# Designing a minibinder against CcmA

Target, the cell shape determination protein CcmA from Candidatus Glassbacteria: MFNKKHRIVIDSINSVLGESTHLDGKLVFAGTMRIDGKVDGEIFSEKKSGVLNTLIIGEKASISGDIHADTVINSGQICGNIFAASRVAINDPGSLIGDVETAELTVEEGVIFNGKCIMLRQ

Starting binder: MKKELKYVVDDAEEIIVFASNTKPGEPLTILVRVKDKDGNIRERTFTFKDGKDLNLINENGKLTIRLVD

Backbone model:
């Protein structure tokens, strides 16, 4: 699956949290995860040698809390901070109220972004 | 055909991006603040009005900013 505007290649999805799901608590994932539901709490990725952890947040998803991954691709609503060492993308109609730490930031026209991004060295 | 504006800052010691939507329906404003190794601070503002996306990457202190259709 390809992002039409940017060179983000998504090879496969390891986990899915579906649209009708509401998680209240801590979510830990590895590899590539797609979220289409609601998460109230923290999202962490499990570090494994040679595995890049990518979180894909769909247009209907809502996250309240902090996110830790290598790459975060946001098309949904996030209220919280994103710690993604490699890359963060905020794609229309995505929304972010909070701060970002990442080495590469992409922001599409039309998004909501209120916060700051500290640009990490890559 | 893709239109691109490119800005490069060498020797960036600290890079902070500030983003805000002041009112519903207004274009997003991005302020990029760069502090170099001598402590000098430079700022540049981007306002999204022309169908362009913003990409920033910090390659070990070399900041590249791209405005892309």
């Amino acid at each position: 699956m390809f992002n039409k505007k940017h060179r983000i290649v998504i090879d496969s999805i390891n986990s899915v949290l579906g649209e009708s799901t509401h998680l209240d608590g801590k979510l830990v994932f590895a590899g590539t995860m797609r979220i289409d539901g609601k998460v109230d709490g923290e999202i962490f990725s499990e570090k494994k040698s040679g595995v890049l952890n990518t979180l894909i947040i769909g247009e209907k998803a809502s996250i309240s809390g902090d996110i830790h991954a290598d790459t975060v691709i946001n098309s949904g609503q996030i209220c919280g901070n994103i710690f993604a060492a490699s890359r963060v993308a905020i794609n229309d109609p995505g929304s972010l109220i909070g701060d970002v730490e990442t080495a590469e930031l992409t922001v599409e026209e039309g998004v909501i972004f209120n916060g700051k991004c500290i640009m990490l060295r890559q | 055909m893709k239109k691109e504006l490119k800005y490069v800052v060498d020797d960036a010691e600290e890079i902070i991006v500030f983003a805000s939507n002041t009112k519903p329906g207004e274009p997003l404003t991005i302020l990029v603040r760069v502090k170099d190794k001598d402590g000098n601070i430079r700022e540049r503002t981007f306002t999204f009005k022309d169908g362009k996306d913003l990409n920033l990457i910090n390659e070990n202190g070399k900041l590249t900013i791209r405005l892309v259709d």

The site centers on two target strands, E104 to E108 and N114 to M119, which pair with binder strands 5 and 2, respectively. All structures here are modeled, so every effect on binding is a prediction, not a measurement.

Each mutant is made from, and compared with, the working design, the best so far. H6 and residues numbered above 100 belong to the target; all others named are the binder's.

## The paired strands and their loops

How does I16F/F18Y/D50E fare? It is strongly disfavored by the calculation. I16 and F18 in strand 2 originally rest against target K116, while loop residue D50 grazes E109. Larger side chains might crowd the lysine, but the mutant cannot be placed reliably, so the cause is uncertain.

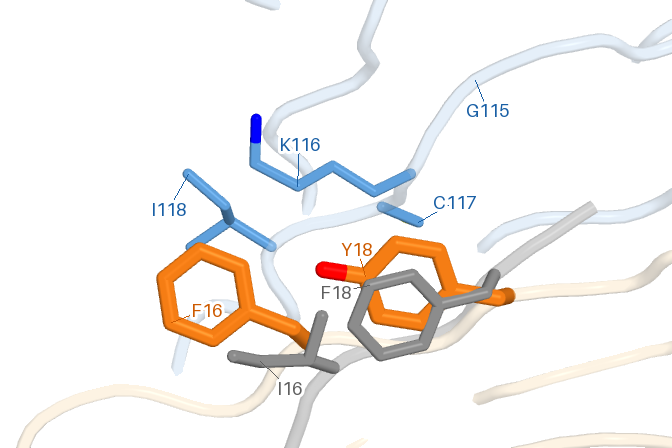
I16F and F18Y near target K116 and I118, with old side chains gray, new ones orange and target residues blue. Only one of the repeated predictions is pictured each time, with dashes for its possible hydrogen bonds; some don't hold up in repeat predictions, and the text doesn't count them.

What does F18L/N21H/N55F do? It is expected to reduce affinity greatly, and no dependable complex emerges. Beforehand, F18 lies against target K116, loop residue N21 hydrogen-bonds to F113 and N114, and N55 in strand 5 hydrogen-bonds to E104 and T106. Phenylalanine cannot make those last bonds, but any of the mutations could be responsible.

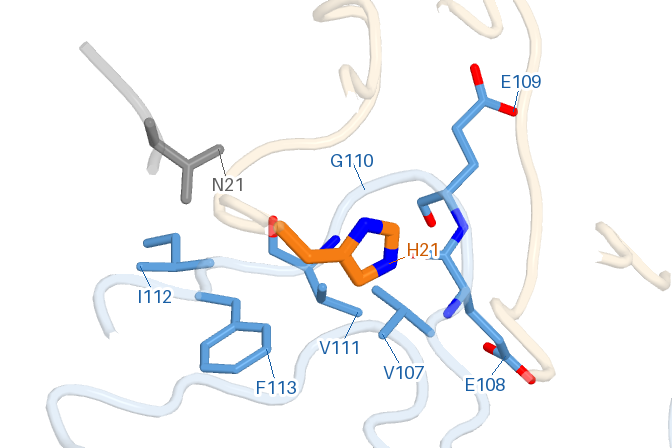
N21H, laid onto the earlier design's pose, beside target V107 through F113.

Does L56I/N60A help or hurt? It is far inferior by the score. Position 56 in strand 5 keeps its backbone bond to target L105 and its contact with M119, but no longer nestles against L105. In the loop, A60 retains only the backbone bond to R121. Isoleucine branches closer to the backbone than leucine and may fit this hydrophobic patch poorly, though its effect is not isolated.

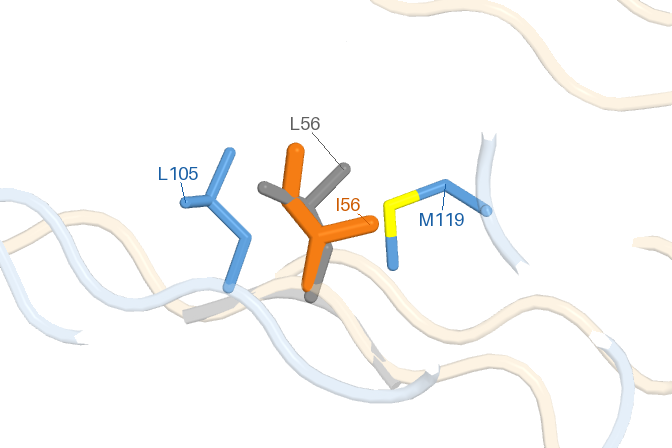
L56I beside target L105 and M119.

What follows from I15F/N60D? The mutant is less likely to bind, by the model. F15 in strand 2 preserves the contacts with target M119, and D60 forms a salt bridge with R121. However, binder E13 loses its own bridge to R121, and S20 and N21 lose backbone bonds to F113 and N114. These losses may outweigh the new charge pair.

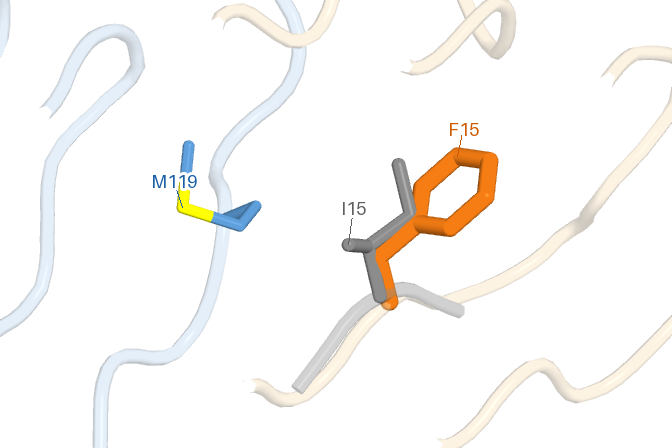
I15F next to target M119.

How does L54R/E59F, both in strand 5, compare? It is computed to be highly unfavorable. L54 pairs with the backbone of target V107 and E59 brushes Q122, whereas neither replacement holds a steady contact and the binder shifts. Exchanging leucine for a long, charged arginine plausibly upsets the pairing. The starting binder remains the working design.

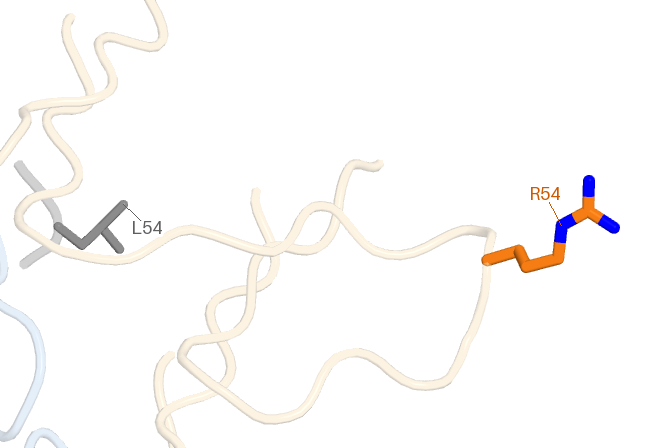
L54R, with the old binder laid onto the new pose and no target residue close enough to draw.

## Around target F113, E108 and E109

What is the effect of K2R/A19I? It is favored by the calculation and becomes the working design. I19 in strand 2 keeps alanine's backbone bond to target G115 while offering F113 a larger hydrophobic surface. Binder I16 and L63 gain contacts with I118 and M119, although some polar contacts elsewhere disappear. R2 in strand 1 has no steady partner, making I19 the likelier, but unproven, contributor.

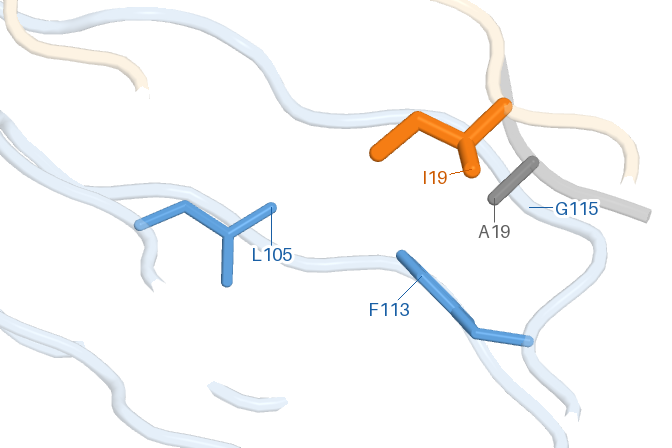
A19I among target L105, F113 and G115.

Where does S20N/G51P/D53L lead? It is expected to enhance affinity, and all three mutations carry forward. D53 in strand 5 puts a negative charge near target E108 and E109; L53 instead lies against H6, T106 and E108. Neighboring K52 gains a backbone bond and a salt bridge with E109. Positions 20 and 51 still only skim the target, so reduced repulsion and better packing at 53 are a reasonable inference, even though binder D50 now approaches E109.

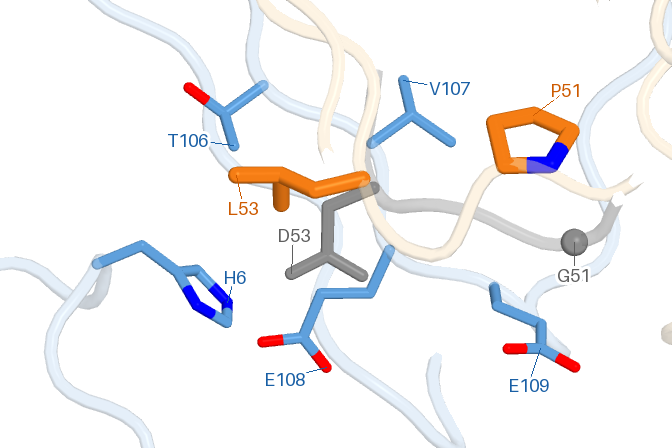
D53L and G51P with target H6 and T106 through E109.

## Along target L105, F113 and M119

Does M1G/I57V matter? It is about level by the score and is not adopted. The smaller valine in strand 5 reaches target E104 and Q122 just as isoleucine does, and position 1 has no lasting contact in either form.

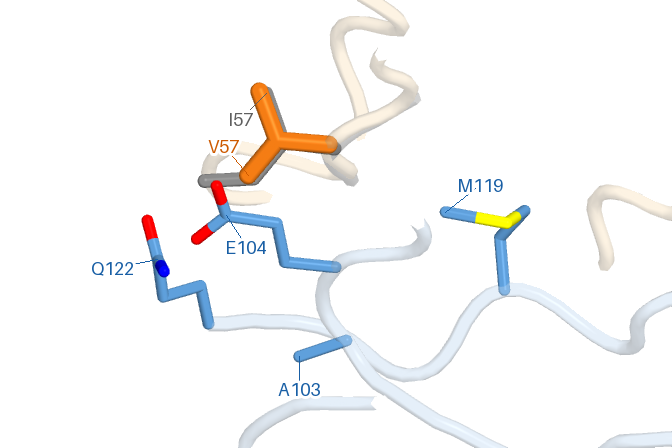
I57V near target E104 and Q122.

What about L56A/L63E? This mutant is much less likely to bind, by the model, and has no reliable bound arrangement. In the working design, L56 covers target L105 and M119, and L63 in strand 6 also meets M119. Shortening one leucine and charging the other probably dismantles this hydrophobic cluster.

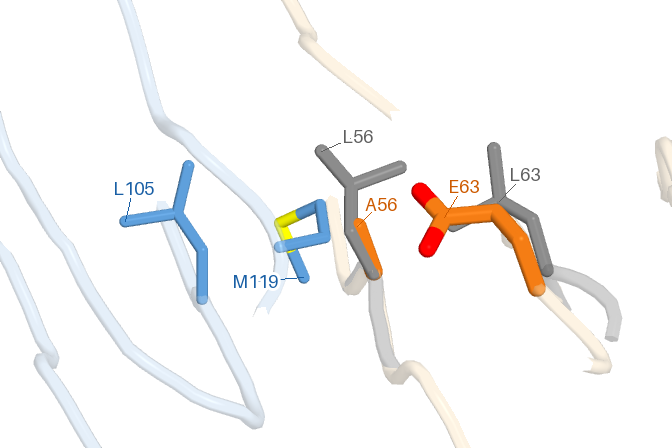
L56A and L63E with target L105 and M119.

How does I19A/N20R/N21L turn out? It is computed to be very unfavorable. A19 still touches target F113, R20 remains peripheral, and L21 adds packing against V107 and F113 but lacks the backbone bond from N21 to N114. Giving up isoleucine's bulk may contribute, but the contacts do not readily explain so large a drop.

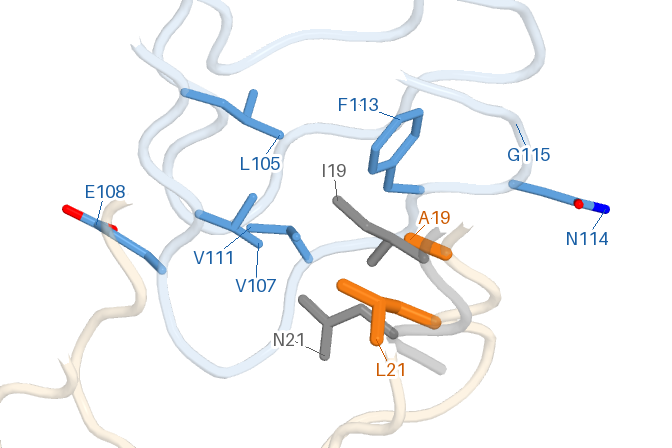
N21L and I19A near target V107, F113, N114 and G115.

## Beside target K116, I118 and E104

What happens with V9P/I16T/I57V? It is superior by the score and becomes the working design. T16 retains the contacts with target K116 and I118, V57 those with E104 and Q122, and binder E14 newly meets I118. Position 9 stays off the interface, where proline might stiffen its loop. I57V made little difference earlier, which points toward the other mutations without separating them.

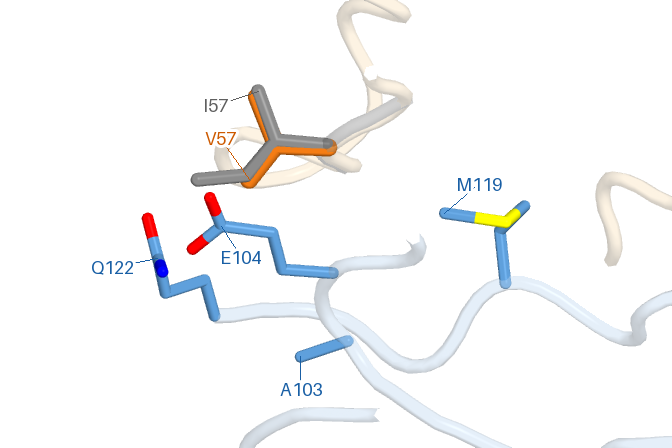
I57V with target A103, E104, M119 and Q122.

And T16I/R42I? Affinity is expected to stay about the same, so the working design stands. Isoleucine at 16 touches target K116 and I118 as threonine does, though E14 loses its contact with I118. Position 42 in strand 4 has no steady target partner either way. Threonine therefore seems inessential.

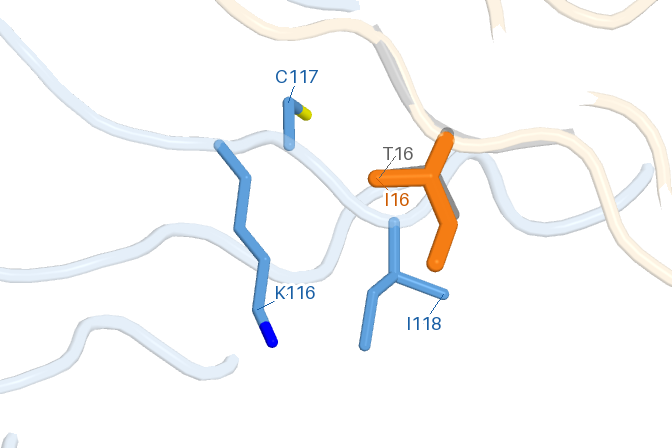
T16I beside target K116, C117 and I118.

What comes of T16S/N55T? It is computed to be roughly neutral and is not kept. S16 reaches target K116 but not I118, and T55 trades hydrogen bonds to E104 and T106 for packing against E104. Binder V17 and L63 also lose touch with M119. Apparently the hydrogen bonds at 55 are replaceable.

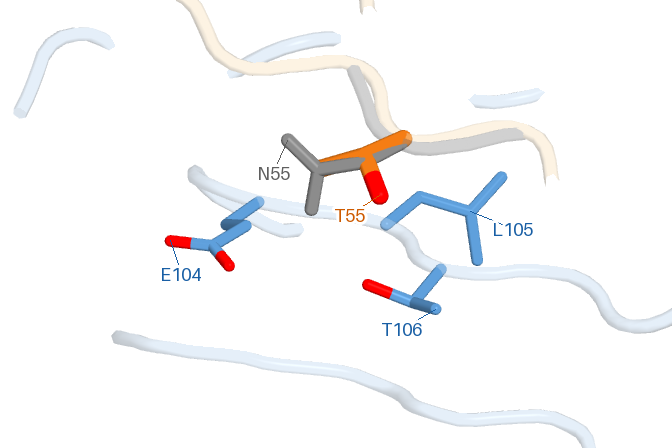
N55T opposite target E104, L105 and T106.

## Strand 5 and the surrounding loops

How does A12E/L56R/V68F perform? It is heavily disfavored by the calculation, which finds no trustworthy complex. Previously, loop residue A12 bonds to target R121 through its backbone, and V68 in strand 6 has no steady contact. The main suspect is R56, which puts a charge where leucine meets nonpolar L105 and M119, although the other mutations may contribute.

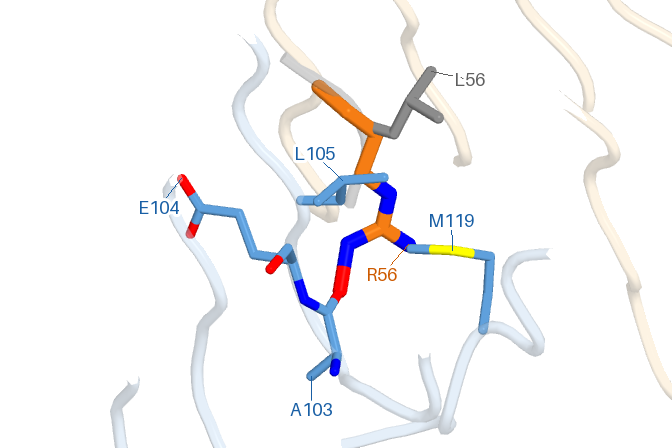
L56R near target L105 and M119.

What results from F18I/K52F/N60G? It is expected to reduce affinity sharply. I18 still rests on target K116, but F52 loses lysine's packing and backbone bond with E109, and G60 keeps only its backbone bond to R121. Binder P24 also parts from E109. Removing a positive charge beside that glutamate may be costly, though no single mutation can be blamed.

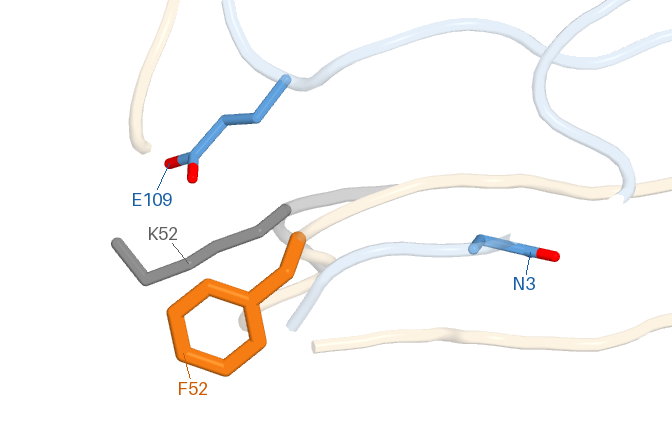
K52F with target residues N3 and E109.

How does L54V/N55A/V68N rank? It is markedly inferior by the score. V54 maintains the backbone bond to target V107, A55 touches T106 without asparagine's hydrogen bonds, and N68 grazes E109. Binder V17 and P24 lose contact with M119 and E109, respectively. Since T55 also lacks those hydrogen bonds and is tolerated, reduced bulk at 54 or 55 may matter more, but the contacts leave this unresolved.

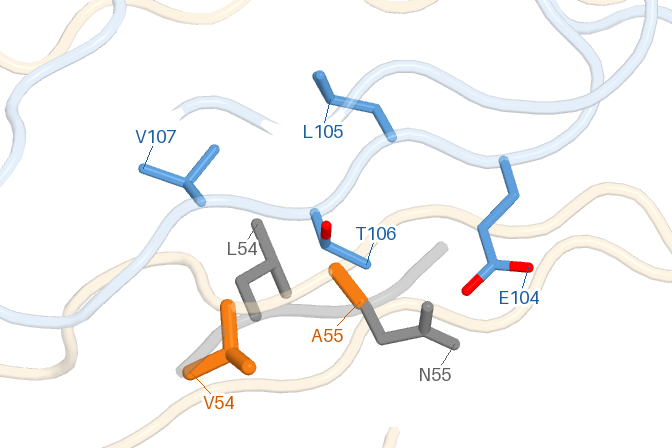
N55A and L54V along target E104 through V107.

What does T22V/N60K bring? The mutant is about as likely to bind, by the model, and is not adopted. Loop position 22, previously without a steady partner, now meets target V107, E108 and E109 and forms a backbone bond with G110. K60 loses asparagine's side-chain bond to R121. The gain and loss may cancel, or both may be small.

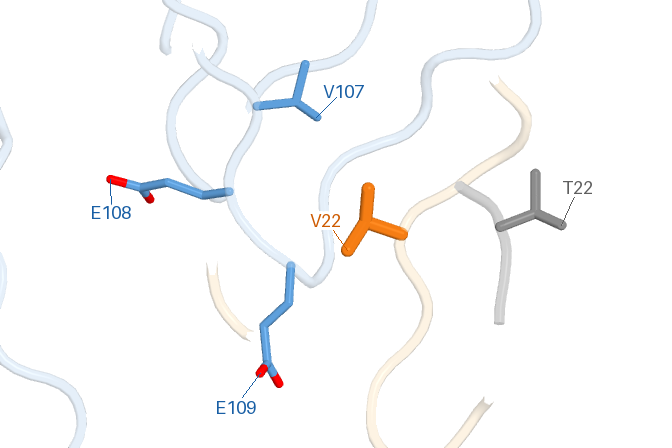
T22V near target V107, E108 and E109, with the old binder laid onto the new pose.

## The whole interface

The best design carries K2R/V9P/I16T/A19I/S20N/G51P/D53L/I57V. It is far superior to the start by the score, and its interface is predicted with confidence.

Its sequence: MRKELKYVPDDAEEITVFINNTKPGEPLTILVRVKDKDGNIRERTFTFKDPKLLNLVNENGKLTIRLVD

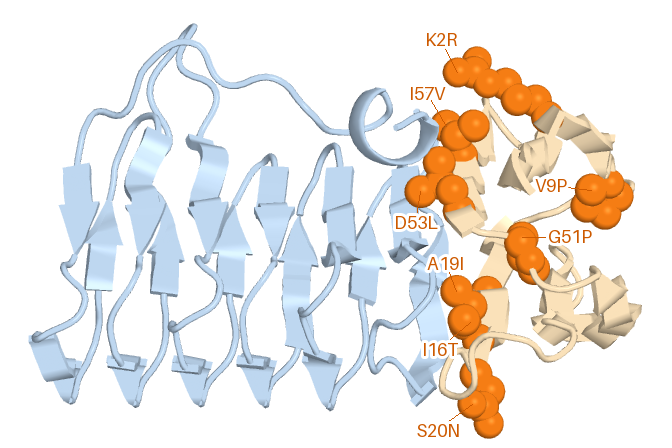
The final complex, with the target pale blue, the binder pale orange and side chains that differ from the start as orange spheres.

The predictions favor a binder that pairs with both target strands. Binder positions 15, 17 and 19 make backbone bonds to M119, C117 and G115, while 52, 54, 56 and 58 bond to E109, V107, L105 and A103.

On that framework, they favor hydrophobic side chains: leucine at 56 against target L105 and M119, leucine at 63 beside M119, and isoleucine at 19 against F113. Near acidic E108 and E109, the preferred combination is uncharged leucine at 53 and lysine at 52. There is latitude for isoleucine, threonine or serine at 16, asparagine or threonine at 55, and isoleucine or valine at 57.

They argue against charges in the hydrophobic cluster, an acid at 53, and replacing F18, N21, L54 or L56. Because every mutant combines mutations, these preferences remain inferences, best supported at L56, where three different replacements each accompany a large predicted loss.